User: The target is an anti-sigma factor antagonist: MTDPTLTATRRTHAGGATVLAVAGELDHHTAPELTRLIQEEPFGPALPVLIDLSGLTYCDSTGITVLIGADRQAREAGAPLVLVGVTADQMHVFRIIGLDQLFTFQPTVEDAIEALRA
The starting nanobody is: QVQLQESGGGLVQAGGSLRLSCAASGNTRVILDMGWYRQAPGKEREFVAGIDVFGRAEYADSVKGRFTISRDNAKNTVYLQMNSLKPEDTAVYYCAVTRIDLEGGPEELDYWGQGTQVTVSS

Predicted complex (target, then binder):
């Protein structure tokens, strides 16, 4: 069991948004699982994708790179992408390195869904 | 385009200390990992120390307990405090950073400094 430390799952929320839920440690060893899930996602303008990071306990630079790649893929397809459940400590790091202005953030899946309706 | 400027190298007696600095300038948006490598004459370049955006450090076994890496994200600067220096630490020390270019470049880009000489006399 070399990578039991990450769980990445897909579900469809009411209203058609995809939720990619990430729990555990996102690093060089585990990033391929999330990358695969993102690569399988059919991004499009009417297909919002929410990445739920509320279960994330550890993230390194490889994990950040995967999230940036997801944002780029979403932008290229015209798809809305929202990061959900980022902790205050994680947000502080994102702000310092300039990623707070790249990503869209919401506290919960429900908040993200409401914001997308506007 | 990132430019890396190393400083702090020099000649020191064994047991002494040096502090290396490396400041990144230019397009510094989304610098991820920062670190130090070294190359002694006739040897391959080897990893010395690295530090991620969260401040978590990693060290080569040969320098653990003697060297300390740190970074100042506001200044895009990485430091290497080198204590208890040994003659085998003699090398050219290179600063390296990994950056993501948000304007559609490659996913990750590695940048290297020109190197600073560290010489430890016995």
């Amino acid at each position: 069991m070399t990578d039991p430390t990450l769980t990445a799952t897909r579900r469809t929320h009411a209203g058609g948004a995809t939720v990619l839920a990430v729990a555990g440690e996102l690093d060089h060893h585990t990033a391929p699982e999330l990358t695969r899930l993102i690569q399988e996602e059919p991004f499009g303008p009417a297909l919002p994708v929410l990445i739920d990071l509320s279960g994330l306990t550890y993230c390194d630079s490889t994990g950040i790179t995967v999230l940036i790649g997801a944002d780029r893929q979403a932008r290229e397809a015209g798809a809305p992408l929202v990061l959900v459940g980022v902790t205050a400590d994680q947000m502080h790091v994102f702000r310092i390195i300039g990623l707070d202005q790249l990503f869209t953030f919401q506290p919960t899946v429900e908040d993200a869904i409401e914001a997308l309706r506007a | 385009q990132v430019q890396l400027q190393e400083s702090g190298g020099g000649l020191v007696q064994a047991g002494g200390s040096l502090r290396l600095s490396c400041a990144a300038s230019g397009n510094t948006r989304v610098i991820l990992d920062m670190g130090w490598y070294r190359q002694a004459p006739g040897k391959e370049r080897e990893f010395v120390a690295g530090i991620d955006v969260f401040g978590r450090a990693e060290y080569a076994d040969s320098v653990k307990g003697r060297f300390t890496i740190s970074r100042d994200n506001a200044k895009n600067t990485v430091y290497l405090q080198m204590n208890s220096l040994k003659p085998e630490d003699t090398a050219v020390y290179y600063c390296a950073v990994t950056r993501i270019d948000l304007e559609g470049g490659p996913e990750e880009l590695d940048y290297w400094g020109q190197g600073t000489q560290v010489t430890v006399s016995s």
Where do they meet?

Advisor: The nanobody's three CDR loops cover a largely hydrophobic, mostly helical patch that includes target I64, I68, V93 and I97, with Y58, S61 and T65 alongside. Numbering is sequential along each chain, not an antibody scheme. All structures and binding outcomes here are computed predictions, not experimental measurements.

User: What does D33I do? In CDR1, D33 hydrogen-bonds to target S61.

Advisor: It is predicted to weaken binding greatly, and no reliable pose emerges. Isoleucine cannot form that hydrogen bond, which may explain the loss. The starting sequence remains the working design.

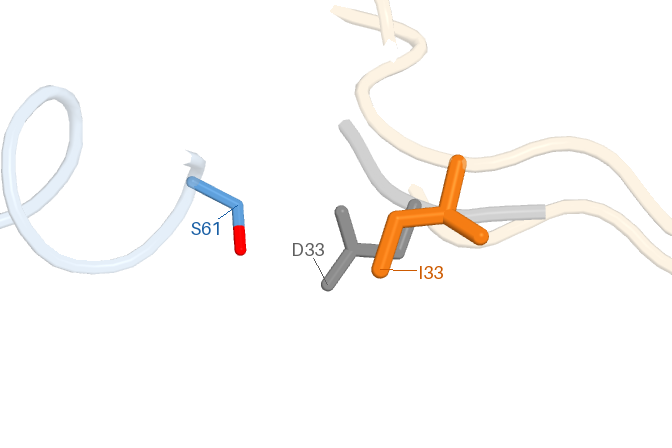
D33I is shown with the old side chain in gray, the new one in orange and target S61 in blue. The close-ups each come from a single predicted structure, whose polar contacts are dashed; the discussion ignores those that don't recur across predictions.

User: And V53L, where the CDR2 valine rests against target V93 and I97?

Advisor: This mutation is predicted to be strongly deleterious and is dropped. The variant has no dependable placement on the target. Leucine is also hydrophobic, so its extra length or different branching is the likelier problem.

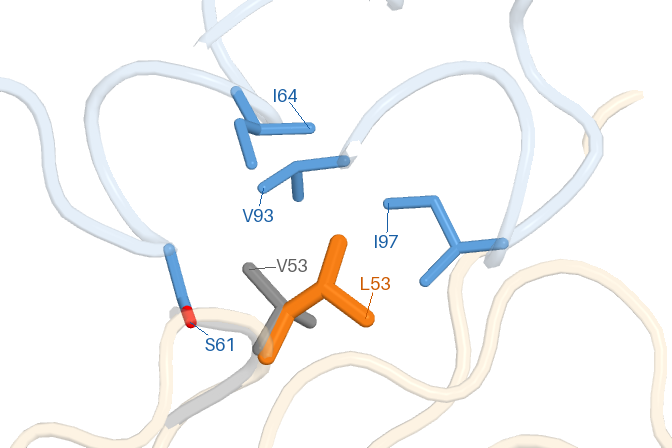
V53L is overlaid on the earlier design's pose, near target S61, I64, V93 and I97.

User: P106 in CDR3 makes no consistent target contact. What about P106Y?

Advisor: P106Y is predicted to strengthen binding and joins the working design. The tyrosine lies against target I68, D71 and R72 and hydrogen-bonds to D71 and R75. A ring with a polar tip seems to suit this mixed hydrophobic and charged surface, outweighing the contacts that binder I100 and E108 lose with target T65.

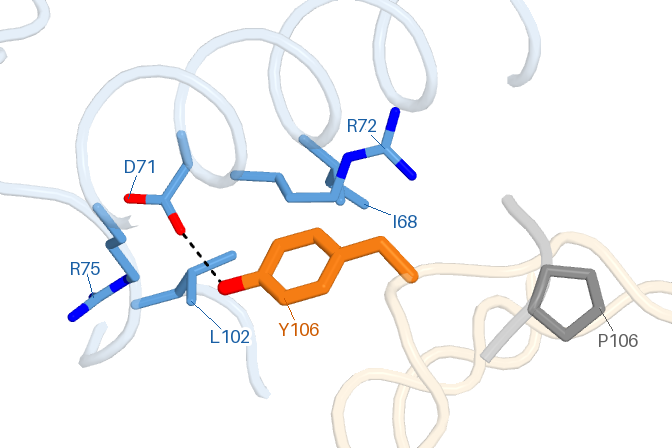
P106Y is shown with the old binder overlaid on the new pose, beside target I68, D71, R72 and R75.

User: How does F54L/G105V fare? F54 in CDR2 now touches target D60, I64 and V93, and the backbone of G105 in CDR3 hydrogen-bonds to target R72.

Advisor: The pair is predicted to weaken binding sharply, so neither is kept. No convincing complex forms. Losing the ring or restricting a flexible glycine could be responsible, but this variant cannot separate them.

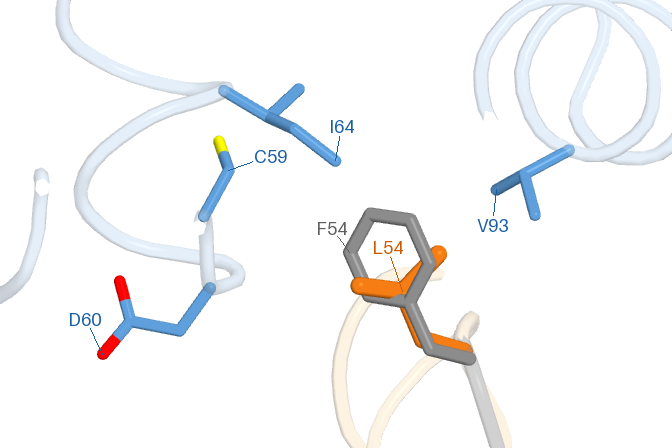
F54L is superimposed on the earlier pose, with target C59, D60, I64 and V93.

User: What if that same phenylalanine becomes tyrosine, F54Y?

Advisor: That is predicted to be beneficial, and the working design now carries F54Y/P106Y. The ring keeps its contacts, adds target C59 and Q90, and hydrogen-bonds to Q90. The hydroxyl probably gains a polar partner without sacrificing hydrophobic packing.

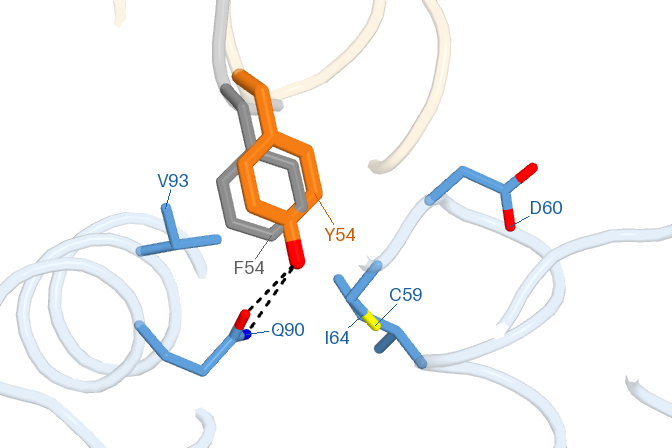
F54Y appears among target C59, D60, I64, Q90 and V93.

User: I31 in CDR1 only grazes target I97. What happens with I31R?

Advisor: It is predicted to be highly deleterious, leaving no trustworthy pose, and I31 stays. So light a contact does not explain this. The isoleucine may support the loop's shape, or a charge may be poorly tolerated near the hydrophobic patch.

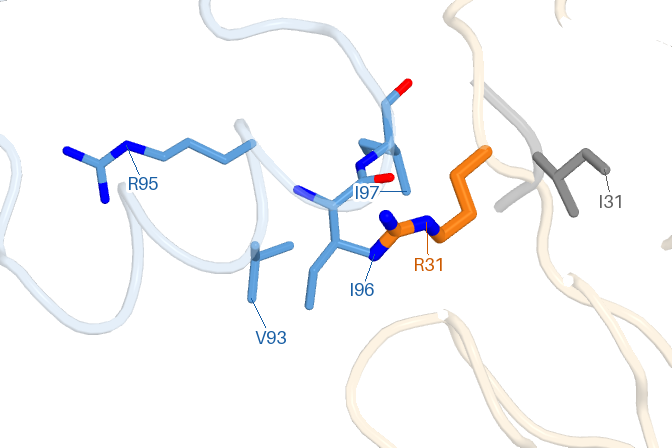
I31R is placed on the earlier pose, near target V93, R95, I96 and I97.

User: What about Y54R? Binder Y54 touches target C59, D60, I64 and V93 and hydrogen-bonds to Q90.

Advisor: Arginine is predicted to weaken binding and is not adopted. It hydrogen-bonds to target Q90 and the C59 backbone and forms a salt bridge with D89, but leaves I64 and V93. Binder L32 and V53 also lose hydrophobic contacts. The polar gains apparently cannot replace that packing.

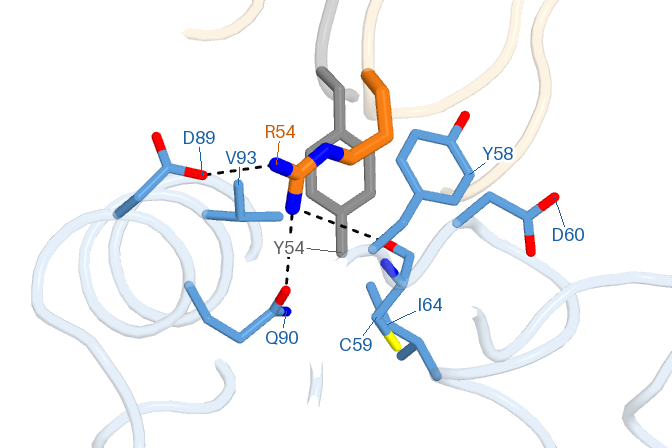
Y54R is shown with target Y58, C59, I64, D89, Q90 and V93.

User: And Y54I, replacing the same tyrosine with a purely hydrophobic residue?

Advisor: Y54I is predicted to be deleterious, so tyrosine stays. Isoleucine touches target Y58, D60 and V93 but misses I64 and Q90, while binder R56 loses its bond to the target C59 backbone. Binder D52 also comes close to the like-charged target D60. Hydrophobicity without the ring's reach seems insufficient.

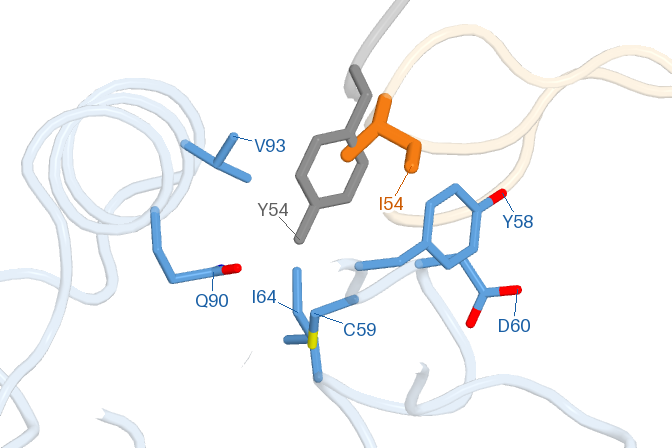
Y54I is shown beside target Y58, D60, I64, Q90 and V93.

User: Binder L102, in CDR3, rests on the target's own L102. What does L102Q do?

Advisor: It is predicted to weaken binding substantially and is discarded. The glutamine only brushes target L99 and L102, and binder R29 loses its hold on target G98. These leucines probably need a nonpolar partner.

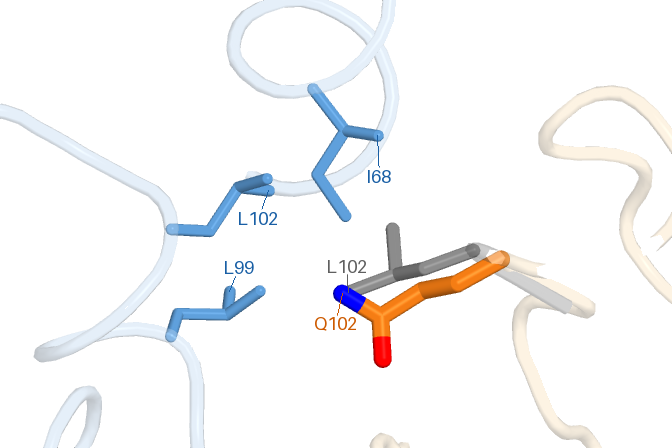
Binder L102Q is shown with target I68, L99 and L102.

User: What about R29T/V53Y? R29 in CDR1 hydrogen-bonds to the backbone of target G98, and binder V53 sits against target V93 and I97.

Advisor: Together they are predicted to be strongly deleterious, and the working design is unchanged. The nanobody finds no well-defined position. Crowding at binder position 53 would agree with V53L, though losing the arginine may also matter.

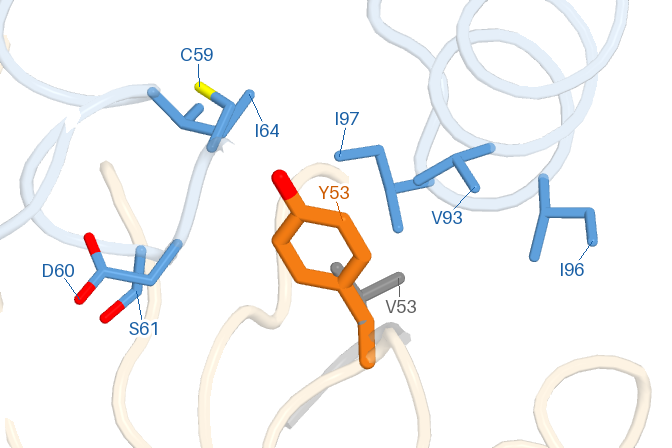
V53Y is shown near target S61, I64, V93, I96 and I97.

User: And Y54P/L102F, changing the tyrosine that spans target I64, Q90 and V93 and the leucine on target L102?

Advisor: This variant is predicted to weaken binding greatly and is set aside. Binder F102 still meets target L102, but the proline touches only target Y58 and D60, and binder R29 and R56 lose their bonds to the target backbone. Removing the tyrosine is a plausible cause, although neither mutation is isolated.

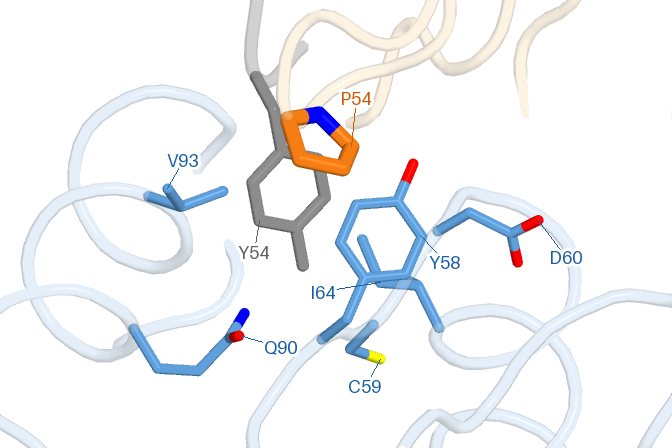
Y54P appears with target Y58, D60, I64, Q90 and V93.

User: How about D33K/R56H? Binder D33 bonds to target S61, while R56 in CDR2 lies against target Y58 and hydrogen-bonds to it and to the C59 backbone.

Advisor: The combination is predicted to be deleterious and is not kept. The lysine scarcely reaches target S61. The histidine retains target Y58 and touches D60, but lacks the bond to C59. Either missing hydrogen bond could contribute.

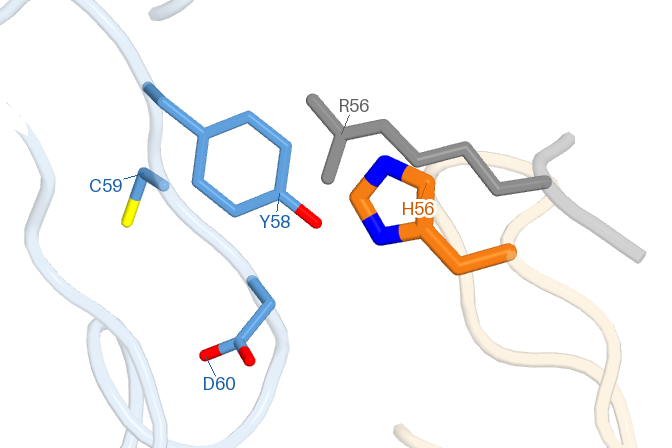
R56H is shown beside target Y58, C59 and D60.

User: What of L32F/Y54G? L32 in CDR1 contacts target S61 and I64, and binder Y54 still spans target I64, Q90 and V93.

Advisor: These mutations are predicted to weaken binding severely, and both are dropped. No credible pose remains. Glycine removes the ring's packing and phenylalanine might crowd its neighbors, but their shares are unknown.

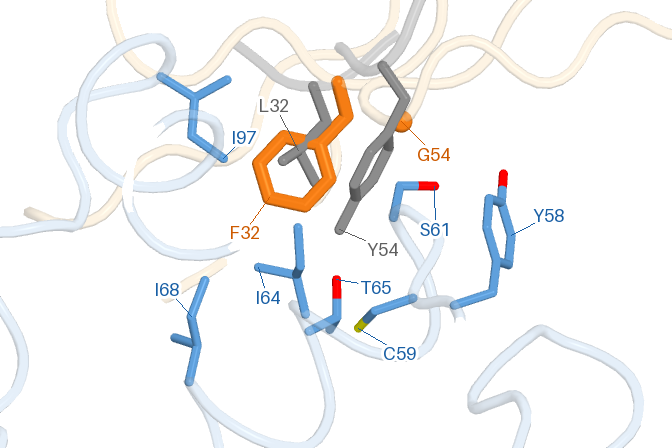
L32F/Y54G is shown with target Y58, C59, S61, I64 and I97.

User: And Y54N, putting a small polar side chain in that tyrosine's place?

Advisor: Asparagine is predicted to be deleterious, so Y54 is retained. It hydrogen-bonds to target Y58 and the C59 backbone but gives up I64, Q90 and V93. As with arginine, new hydrogen bonds seem not to compensate for lost packing.

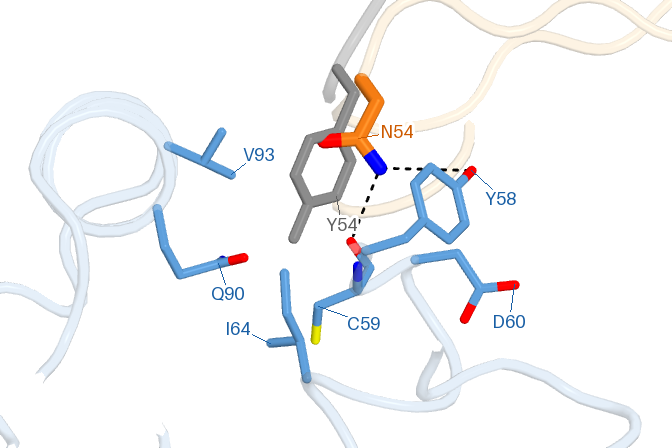
Y54N appears among target Y58, C59, I64, Q90 and V93.

User: What does V30G/I100V do? V30 in CDR1 touches target L99 and shares a backbone hydrogen bond with target I97. I100 in CDR3 contacts target I68.

Advisor: The pair is predicted to strengthen binding, and both enter the working design. G30 keeps the backbone bond, and V100 still meets target I68. Nearby, binder L32 shifts from target I64 to I97, binder V53 gains target I96, and binder L102 moves from target L102 to L99. Smaller side chains may let the loops settle differently, but neither mutation can be credited alone.

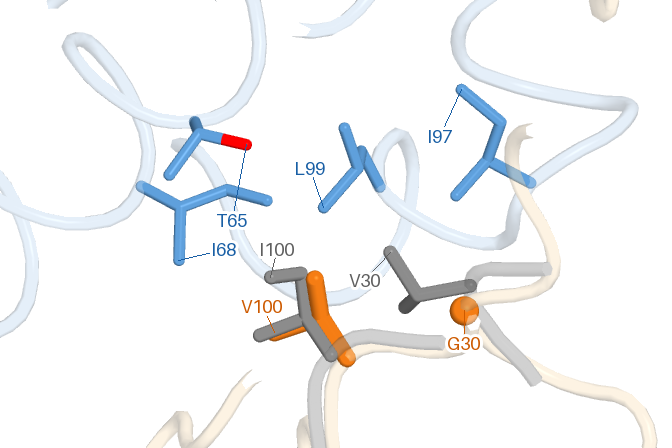
V30G/I100V is shown with target T65, I68, I97 and L99.

User: E108 in CDR3 now only skims target T65. What about E108Y?

Advisor: It is predicted to weaken binding, and E108 stays. The tyrosine does rest on target T65, but binder L32 loses contact with target S61. The added bulk may disturb the neighboring fit.

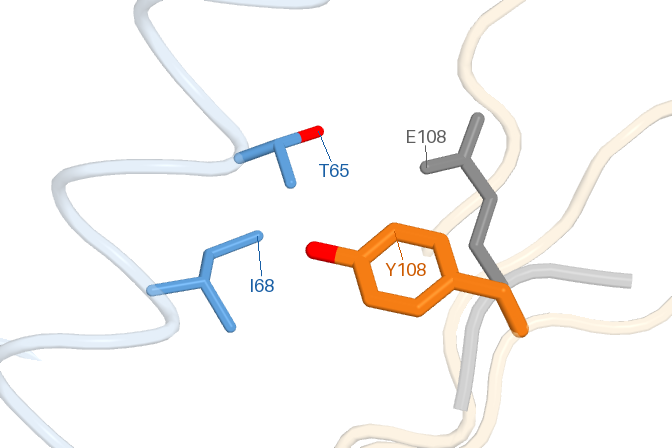
E108Y is shown beside target T65 and I68.

User: Which design comes out best overall?

Advisor: The one carrying V30G/F54Y/I100V/P106Y, which has a confidently modelled interface and is predicted to bind much more strongly than the starting nanobody. Its sequence is: QVQLQESGGGLVQAGGSLRLSCAASGNTRGILDMGWYRQAPGKEREFVAGIDVYGRAEYADSVKGRFTISRDNAKNTVYLQMNSLKPEDTAVYYCAVTRVDLEGGYEELDYWGQGTQVTVSS

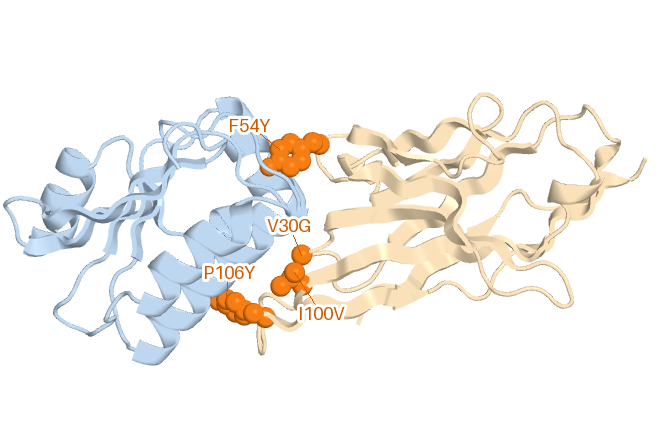
The whole final complex shows the target in pale blue and the binder in pale orange, with the mutated side chains as orange spheres.

User: What does this target want from a binder?

Advisor: The predictions favor tyrosines that combine packing with hydrogen bonding: binder Y54 across target I64, V93 and Q90, and binder Y106 across target I68, D71 and R75. They also favor modest hydrophobic side chains, with binder L32, V53, V100 and L102 covering the target's patch around I68, I97 and L99, and G30 accompanying V100. Polar contacts complete the interface, as binder D33 bonds to target S61, binder R56 to target Y58 and C59, and binder R29 and G30 to the target backbone at G98 and I97.

On the binder, the predictions argue against enlarging V53, making L102 polar, putting arginine at 31 or tyrosine at 108, and giving up the hydrogen bond of D33. They also disfavor trading the ring at 54 for extra polar contacts.